The target is Immunity protein 50 from Pseudomonas, or possibly one domain of it. Its binding site consists of an exposed β-strand edge and the neighboring strands and loops, where aromatic and aliphatic side chains lie beside charged ones.

Target sequence: MWTSLISDKKQWISVFGDKYTPKSLNISYAIFKDNSIKLKLYAPIEENKCPEKWLSNEHNKYEFELLFNQVCDVKISNFSFYGPIHIDITNNKNQNDIHIEINNYCKLACTAQSISAINIKAYHNDNSA

Starting minibinder, 63 residues: SHEILSLKATEKEHEGHKWVIVEIRVRLPSGEEKFFVIVLSGIKNAEEAAEKAKELVAEELAQ

Computed backbone of the complex, before any changes:
Amino acid sequence: MWTSLISDKKQWISVFGDKYTPKSLNISYAIFKDNSIKLKLYAPIEENKCPEKWLSNEHNKYEFELLFNQVCDVKISNFSFYGPIHIDITNNKNQNDIHIEINNYCKLACTAQSISAINIKAYHNDNSA
Amino acid sequence: SHEILSLKATEKEHEGHKWVIVEIRVRLPSGEEKFFVIVLSGIKNAEEAAEKAKELVAEELAQ
Repeated sequence: MWTSLISDKKQWISVFGDKYTPKSLNISYAIFKDNSIKLKLYAPIEENKCPEKWLSNEHNKYEFELLFNQVCDVKISNFSFYGPIHIDITNNKNQNDIHIEINNYCKLACTAQSISAINIKAYHNDNSA
Repeated sequence: SHEILSLKATEKEHEGHKWVIVEIRVRLPSGEEKFFVIVLSGIKNAEEAAEKAKELVAEELAQ
């Protein structure tokens, strides 16, 4: 759903096909700089929505960077960057209204002019976290 | 390449869950200064977080 709002979807579509949205996501880190927010996210590979090469190379997880550009009106409550992340984005008057909940506790809200998903890559990790 | 002007790492905890906030100020070869706030989940301590944050800053500046 929110993935339909990614500005340049070439890599996303090439990797996951059209209309893929991750069922679960986790956060590794966030970078706040200038007027942007970058999130490093990871998730388990969904076998029916990935390149065959990922499965043949025995990868079980993937990661990517989600970049919010020209961000304003940032609000964070219950500041805690740990655990699962849920993302809801709606377009309103050519701006993206972003609402993020981390571990059902932290809430981050902002607006951004564009959203990018970049540096998508797969790996193997036996840890569940 | 850039010069690190200051770095401050603050460990945070809530209900047994940890994260680290790293604030980094740099000076570019041009003389321009930039400020980064990096929040890292699942990092053992402030020292490890500081090293990771420096790597991330270098990656950001290389782009």

The binder's third strand pairs with the target's strand through backbone hydrogen bonds to Ser28, Ala30 and Phe32. On one side, the binder's first two strands reach the target's Phe79, Ser80, Tyr82 and Tyr105. On the other, its helix lies against the target's Tyr29, Ile31, Lys33 and Lys38.

All structures here are models, and the effects on binding are computed estimates that no experiment has tested. Each step mutates the baseline, meaning the best design so far, and is compared with it.

## Step 1: The helix and tail

What does K52Q+Q63E do to the starting design?

The pair is predicted to leave the stability of the complex about the same, so the baseline stays. Binder residue 52, in the helix, only grazes the target's Tyr29 as either lysine or glutamine. Residue 63, at the tail, likewise just brushes the target's Lys38. Glutamate could attract that lysine, but no salt bridge appears, perhaps because a chain end is too loosely held.

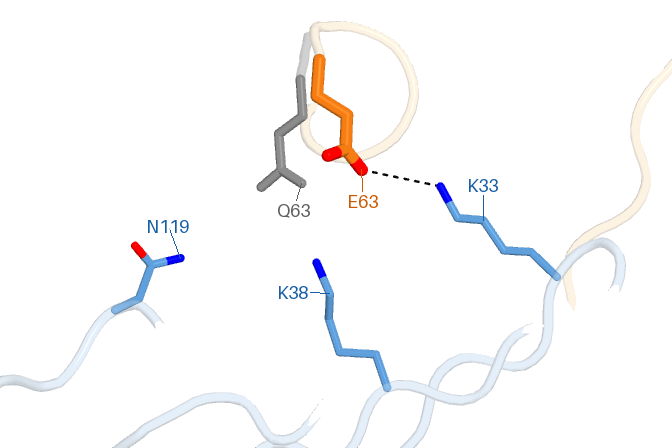
Q63E beside the target's Lys33, Lys38 and Asn119, with the old side chain gray, the new one orange and target residues blue. Each close-up shows one of several predicted models, with close polar atoms joined by dashes; the text counts only contacts that most of the models share.

## Step 2: Neighboring phenylalanines

How does the complex respond to F35Y+F36Y in the third strand?

Its predicted stability is essentially unchanged, and neither mutation is kept. Binder Tyr36 rests against the target's Lys33 as phenylalanine did, while residue 35 still only skims the target's Phe32, Lys33 and Asp34. Tyrosine preserves the ring, and the added hydroxyls find no hydrogen-bond partner on the target.

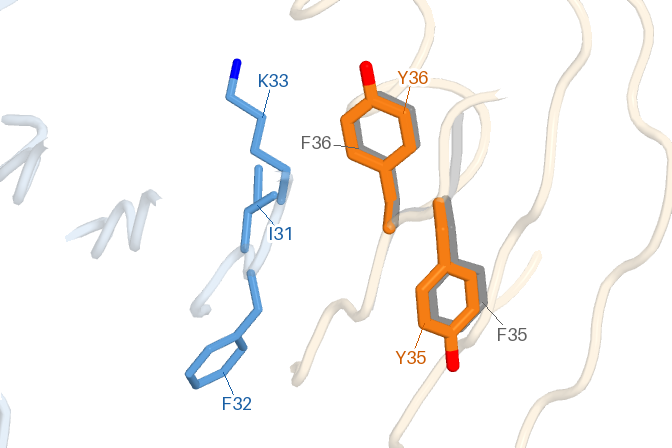
F35Y+F36Y with the target's Ile31, Phe32 and Lys33.

## Step 3: Methionine at 60

What follows from E60M in the helix?

This mutation is predicted to destabilize the complex and is dropped. Binder Glu60 packs against the target's Ile31 and Lys33 and forms salt bridges with its Lys33 and Lys38. Methionine preserves the packing but has no charge to offer the lysines. Since this is the only mutation, the lost charge pairing is the likely cause.

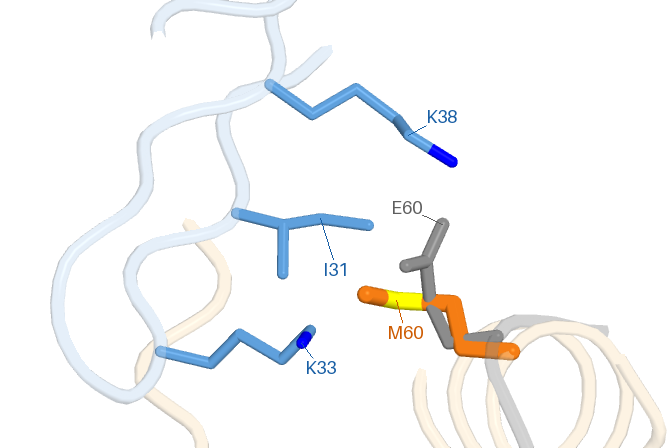
E60M near the target's Ile31, Lys33 and Lys38.

## Step 4: Glycine and arginine

Where does S41G+E60R leave the design?

The complex is predicted to be strongly destabilized, and the baseline holds. Binder Arg60 brings positive charge close to the target's Lys33 and Lys38, replacing salt bridges with likely repulsion. In the third strand, Gly41 keeps the backbone bond to the target's Ser28 but loses serine's hydrogen bond to the backbone of its Phe81.

Like charges also meet between binder Lys34 and target Lys33, and between binder Glu59 and target Glu65, although binder Gln63 gains a hydrogen bond to target Lys38. The charge reversal is a plausible culprit, but glycine may share the cost.

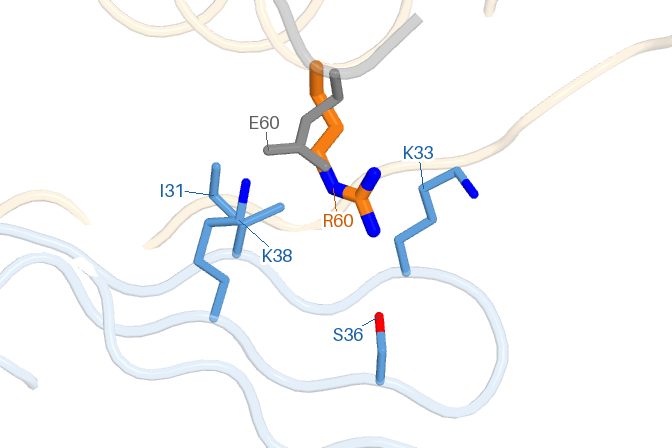
E60R among the target's Ile31, Lys33, Ser36 and Lys38.

## Step 5: One face of the helix

What happens with L56R+E60L?

Together they are predicted to destabilize the complex severely, and both are discarded. In the baseline, binder Leu56 lies against the target's Tyr29 and Ile31, a turn away from Glu60 and its salt bridges. The mutant cannot be placed reliably on the target, so its contacts are unknown. Presumably arginine suits the hydrophobic patch poorly, while leucine cannot pair with the lysines.

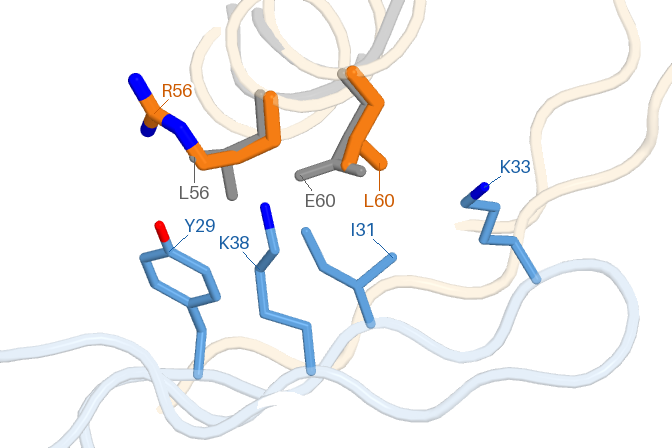
L56R+E60L with the target's Tyr29, Ile31, Lys33 and Lys38.

## Step 6: The last residue

Does Q63V change the picture?

No appreciable change in stability is predicted, so the baseline remains. Valine gives up glutamine's faint touch on the target's Lys38 and makes no lasting contact of its own. Elsewhere, binder Val37 gains packing against the target's Phe32. Taken with step 1, this suggests that the tail contributes little.

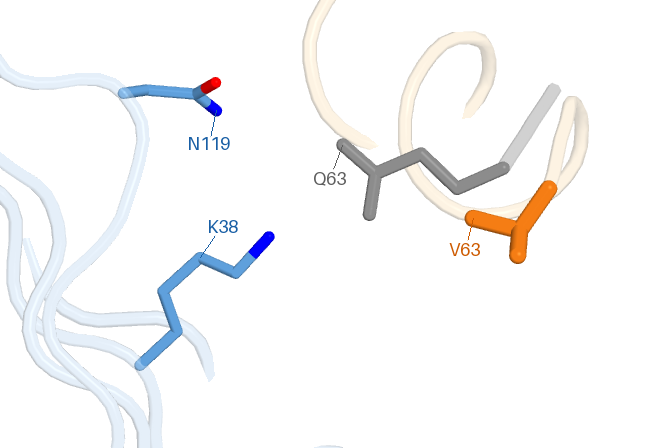
Q63V near the target's Lys38 and Asn119.

## Step 7: Charges in strand and helix

How does F35K+L56D fare?

A large destabilization of the complex is predicted, and the pair is rejected. Binder Phe35 has only marginal contact with the target, whereas Leu56 packs on its Tyr29 and Ile31. No dependable bound arrangement emerges for the mutant. Aspartate is costly to shield from water, which makes it the likelier problem, though this step cannot separate the mutations.

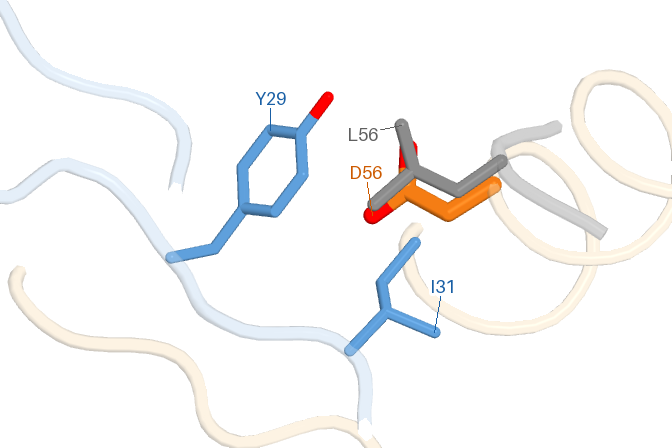
L56D beside the target's Tyr29 and Ile31.

## Step 8: Tyrosine at 17

What is the effect of H17Y in the second strand?

It is predicted to destabilize the complex, so histidine stays. Either ring packs against the target's Tyr82, and the differences lie elsewhere. Binder Leu56 loses contact with target Ile31, Val37 gains packing on target Phe32, and Ser41 gains hydrogen bonds to the backbone of target Ile27 and Ser28. The larger ring may shift how the binder sits, but these mixed changes give no clear explanation.

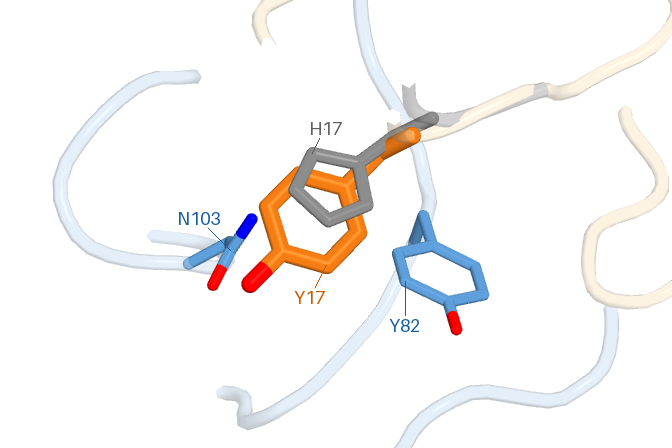
H17Y with the target's Tyr82 and Asn103.

## Step 9: A pair of lysines

What comes of E15K+F35K?

The pair is predicted to stabilize the complex and becomes the new baseline. In a binder loop, Glu15 has no persistent target contact, and Lys15 just reaches the target's Tyr82. Lys35 skims the target's Phe32, Lys33 and Asp34 as phenylalanine did.

Such faint contacts do not explain the gain. The more positive overall charge may help, but neither mutation can be credited alone. Because F35K is tolerated here, L56D looks more likely to have caused the loss in step 7.

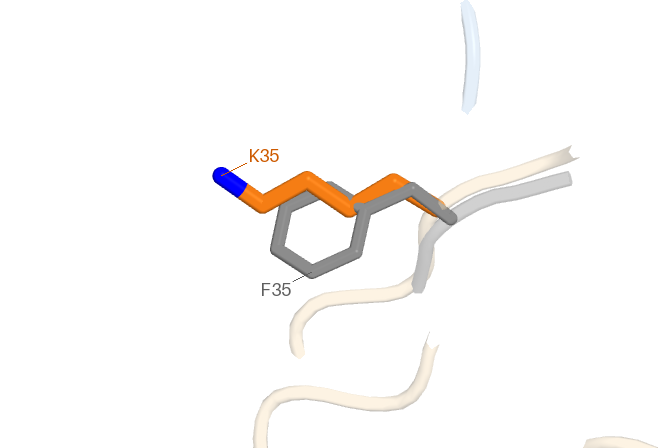
F35K, with no target residue close enough to be drawn.

## Step 10: Both ends of the third strand

How does K34L+S41E compare with the new baseline?

The prediction is a destabilized complex, and the mutations are set aside. Leucine removes binder Lys34's salt bridge to the target's Asp34. Glu41 keeps the backbone bond to target Ser28 and packs on target Phe81 and Tyr82, but loses serine's hydrogen bond to the Phe81 backbone. Binder Trp19 also loses its packing on that Phe81. A carboxylate may be ill suited to these aromatic surroundings, although either mutation could contribute.

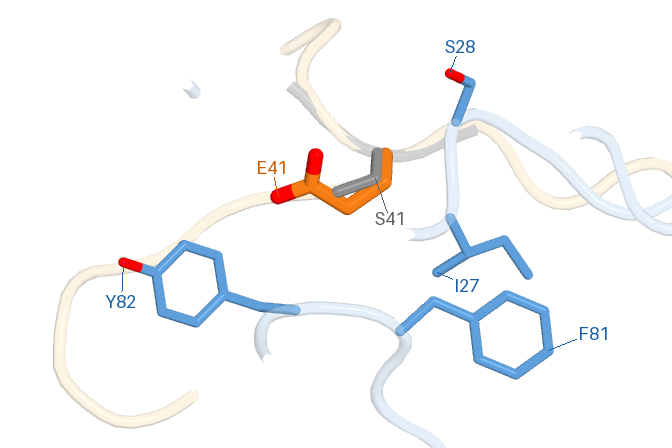
S41E among the target's Ile27, Ser28, Phe81 and Tyr82.

## Step 11: Positions 36 and 56

What does F36K+L56K bring?

These mutations are predicted to destabilize the complex greatly and are not retained. They replace binder Phe36, which lies along the target's Lys33, and Leu56, which covers its Tyr29 and Ile31. The model finds no trustworthy placement for the mutant. Both nonpolar contacts are probably disrupted, and Lys36 might also repel the target's lysine.

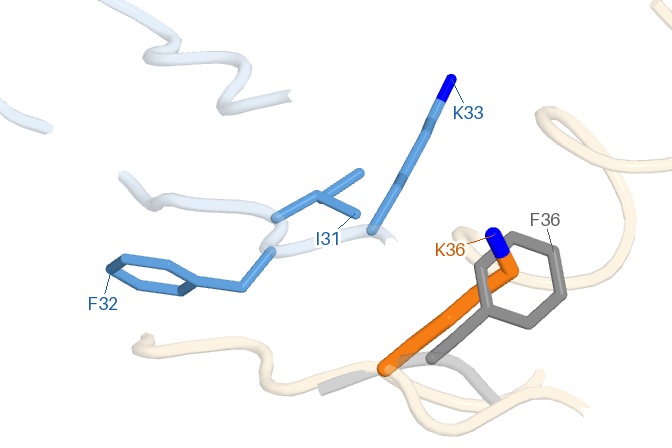
F36K near the target's Ile31, Phe32 and Lys33.

## Step 12: Threonine at 56

What does L56T do on its own?

It is predicted to destabilize the complex sharply, so the baseline stands. Again, the binder's position on the target is too uncertain to read contacts from. Threonine is uncharged, so unwanted charge cannot be the whole story at this position. It is shorter, more polar and less favorable in a helix than leucine. The inference that fits all the replacements is that the target's Tyr29 and Ile31 need a sizable hydrophobic partner.

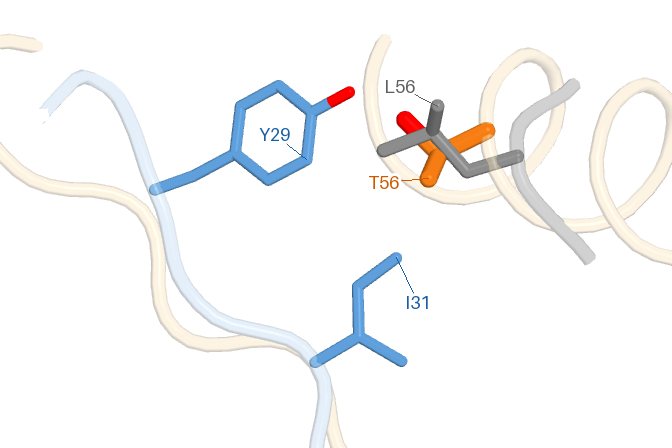
L56T beside the target's Tyr29 and Ile31.

## Step 13: Side-chain size in the third strand

What results from V37A+S41F?

Destabilization of the complex is predicted, and neither mutation carries forward. Binder Ala37 preserves the backbone bond to the target's Phe32. Phe41 keeps the one to target Ser28 and trades serine's bond to the Phe81 backbone for packing on the target's Ile27, Ser28, Phe81 and Tyr82. Broader contact thus brings no net benefit here. The ring may be too bulky, or alanine may support the strand less well than valine.

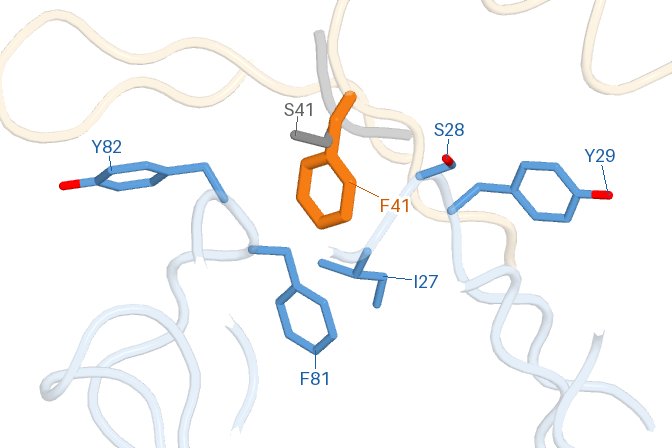
S41F among the target's Ile27, Ser28, Tyr29, Phe81 and Tyr82.

## Step 14: Shorter side chains

How does the design respond to I21V+E60A?

The pair is predicted to destabilize the complex and is left behind. In the second strand, binder Val21 still packs on the target's Phe79. Ala60, however, loses the salt bridges to target Lys33 and Lys38 and the packing on Ile31 and Lys38, retaining just a faint touch on Lys33. Binder His14 gains a hydrogen bond to target Tyr105. Step 3 points to the missing glutamate as the likelier cause, though I21V is not tested alone.

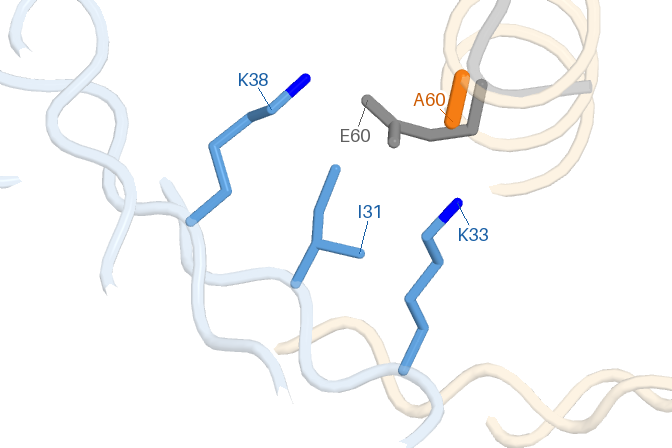
E60A with the target's Ile31, Lys33 and Lys38.

## Step 15: Arginine at 14

What changes with H14R in the first strand?

This mutation is predicted to stabilize the complex and joins the baseline. Binder Arg14 packs on the target's Tyr105, just as histidine did, so the contacts alone do not account for the improvement. Arginine's longer reach and flat, charged guanidinium group may suit the nearby tyrosine rings better.

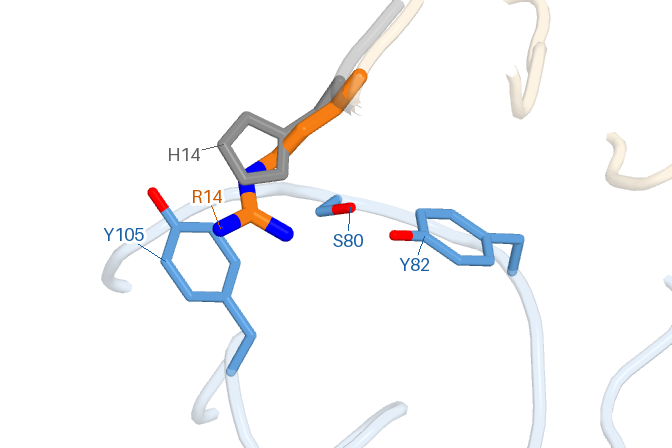
H14R near the target's Ser80, Tyr82 and Tyr105.

## Step 16: Nonpolar residues for lysines

What difference does K15L+K34V make?

The complex is predicted to be about as stable as before, and the baseline is unchanged. Binder Leu15 grazes the target's Tyr82 as lysine did. Lys34, which in this baseline only brushes the target's Asp34, gives way to a valine that packs on its Lys33. Neither binder lysine appears essential, which argues against a simple charge explanation for step 9.

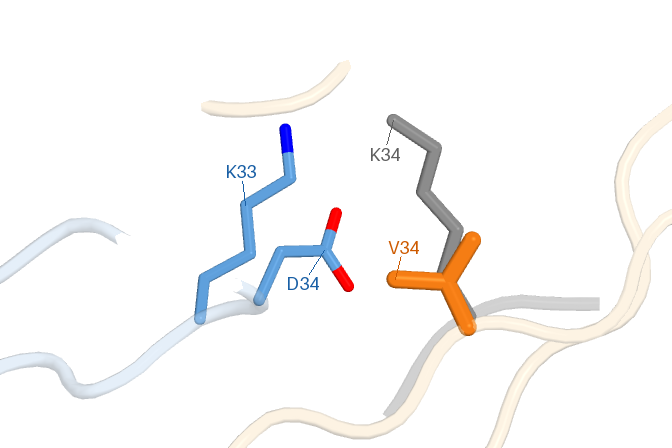
K34V beside the target's Lys33 and Asp34.

## Step 17: Valine and alanine

What is the outcome of S41V+V57A?

The pair is predicted to stabilize the complex, and both mutations are adopted. Binder Val41 keeps the backbone bond to the target's Ser28 and exchanges serine's bond to the Phe81 backbone for packing on the target's Ile27, Ser28 and Phe81. Binder Arg14 also gains packing on target Tyr82.

Valine favors strands and may fill this spot without glutamate's charge or phenylalanine's bulk. Residue 57 has no sustained target contact before or after, but alanine could steady the helix, so the credit cannot be assigned to either mutation.

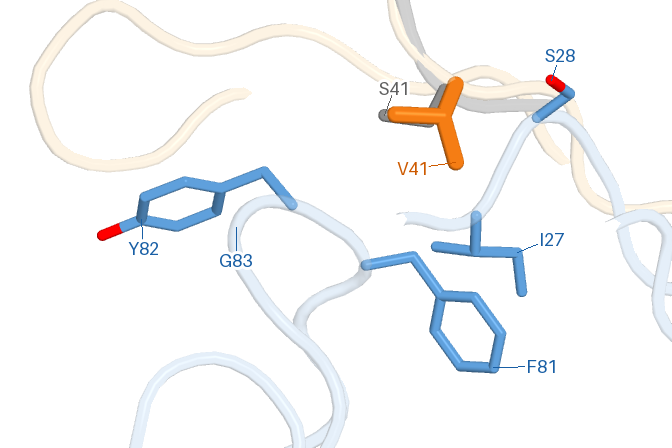
S41V among the target's Ile27, Ser28, Phe81, Tyr82 and Gly83.

## What this target wants

The best design carries H14R+E15K+F35K+S41V+V57A and is predicted to form a much more stable complex than the starting binder.

Final sequence: SHEILSLKATEKERKGHKWVIVEIRVRLPSGEEKKFVIVLVGIKNAEEAAEKAKELAAEELAQ

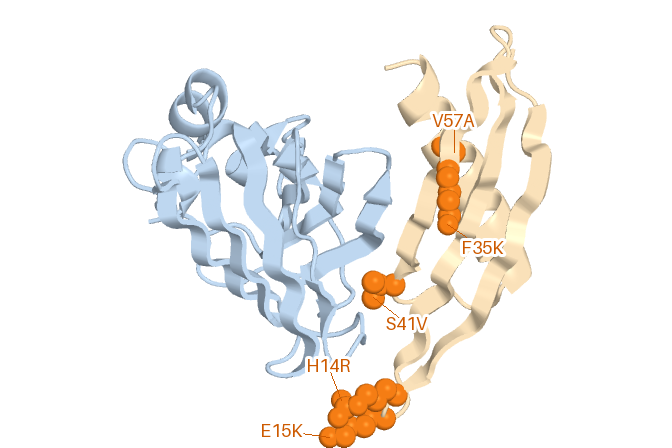
The whole final complex, with the target pale blue, the binder pale orange and the side chains that differ from the start as orange spheres.

The predictions favor a binder strand whose residues 37, 39 and 41 pair with the backbone of the target's Phe32, Ala30 and Ser28. Hydrophobic side chains line this strand, with Phe36 against target Lys33, Ile38 against Ile31, Val39 against Phe79 and Phe81, and Leu40 against Tyr29. Valine is the favored residue at 41, although it is tested only alongside V57A.

On the helix, the clearest predicted preferences are for leucine at 56, covering the target's Tyr29 and Ile31, and glutamate at 60, pairing with its Lys33 and Lys38. Across the strand, the target's aromatic patch is met by binder His17, Trp19 and Ile21, and by Arg14, which in the final model packs on target Tyr82 and Tyr105 and hydrogen-bonds to Tyr82. Binder positions 15, 34, 35, 52 and 63 appear more permissive.

The models argue against polar or charged residues at 56, neutral or positive ones at 60, and tyrosine at 17. Less certainly, because they come only with other mutations, they also disfavor lysine at 36 and glycine, glutamate or phenylalanine at 41.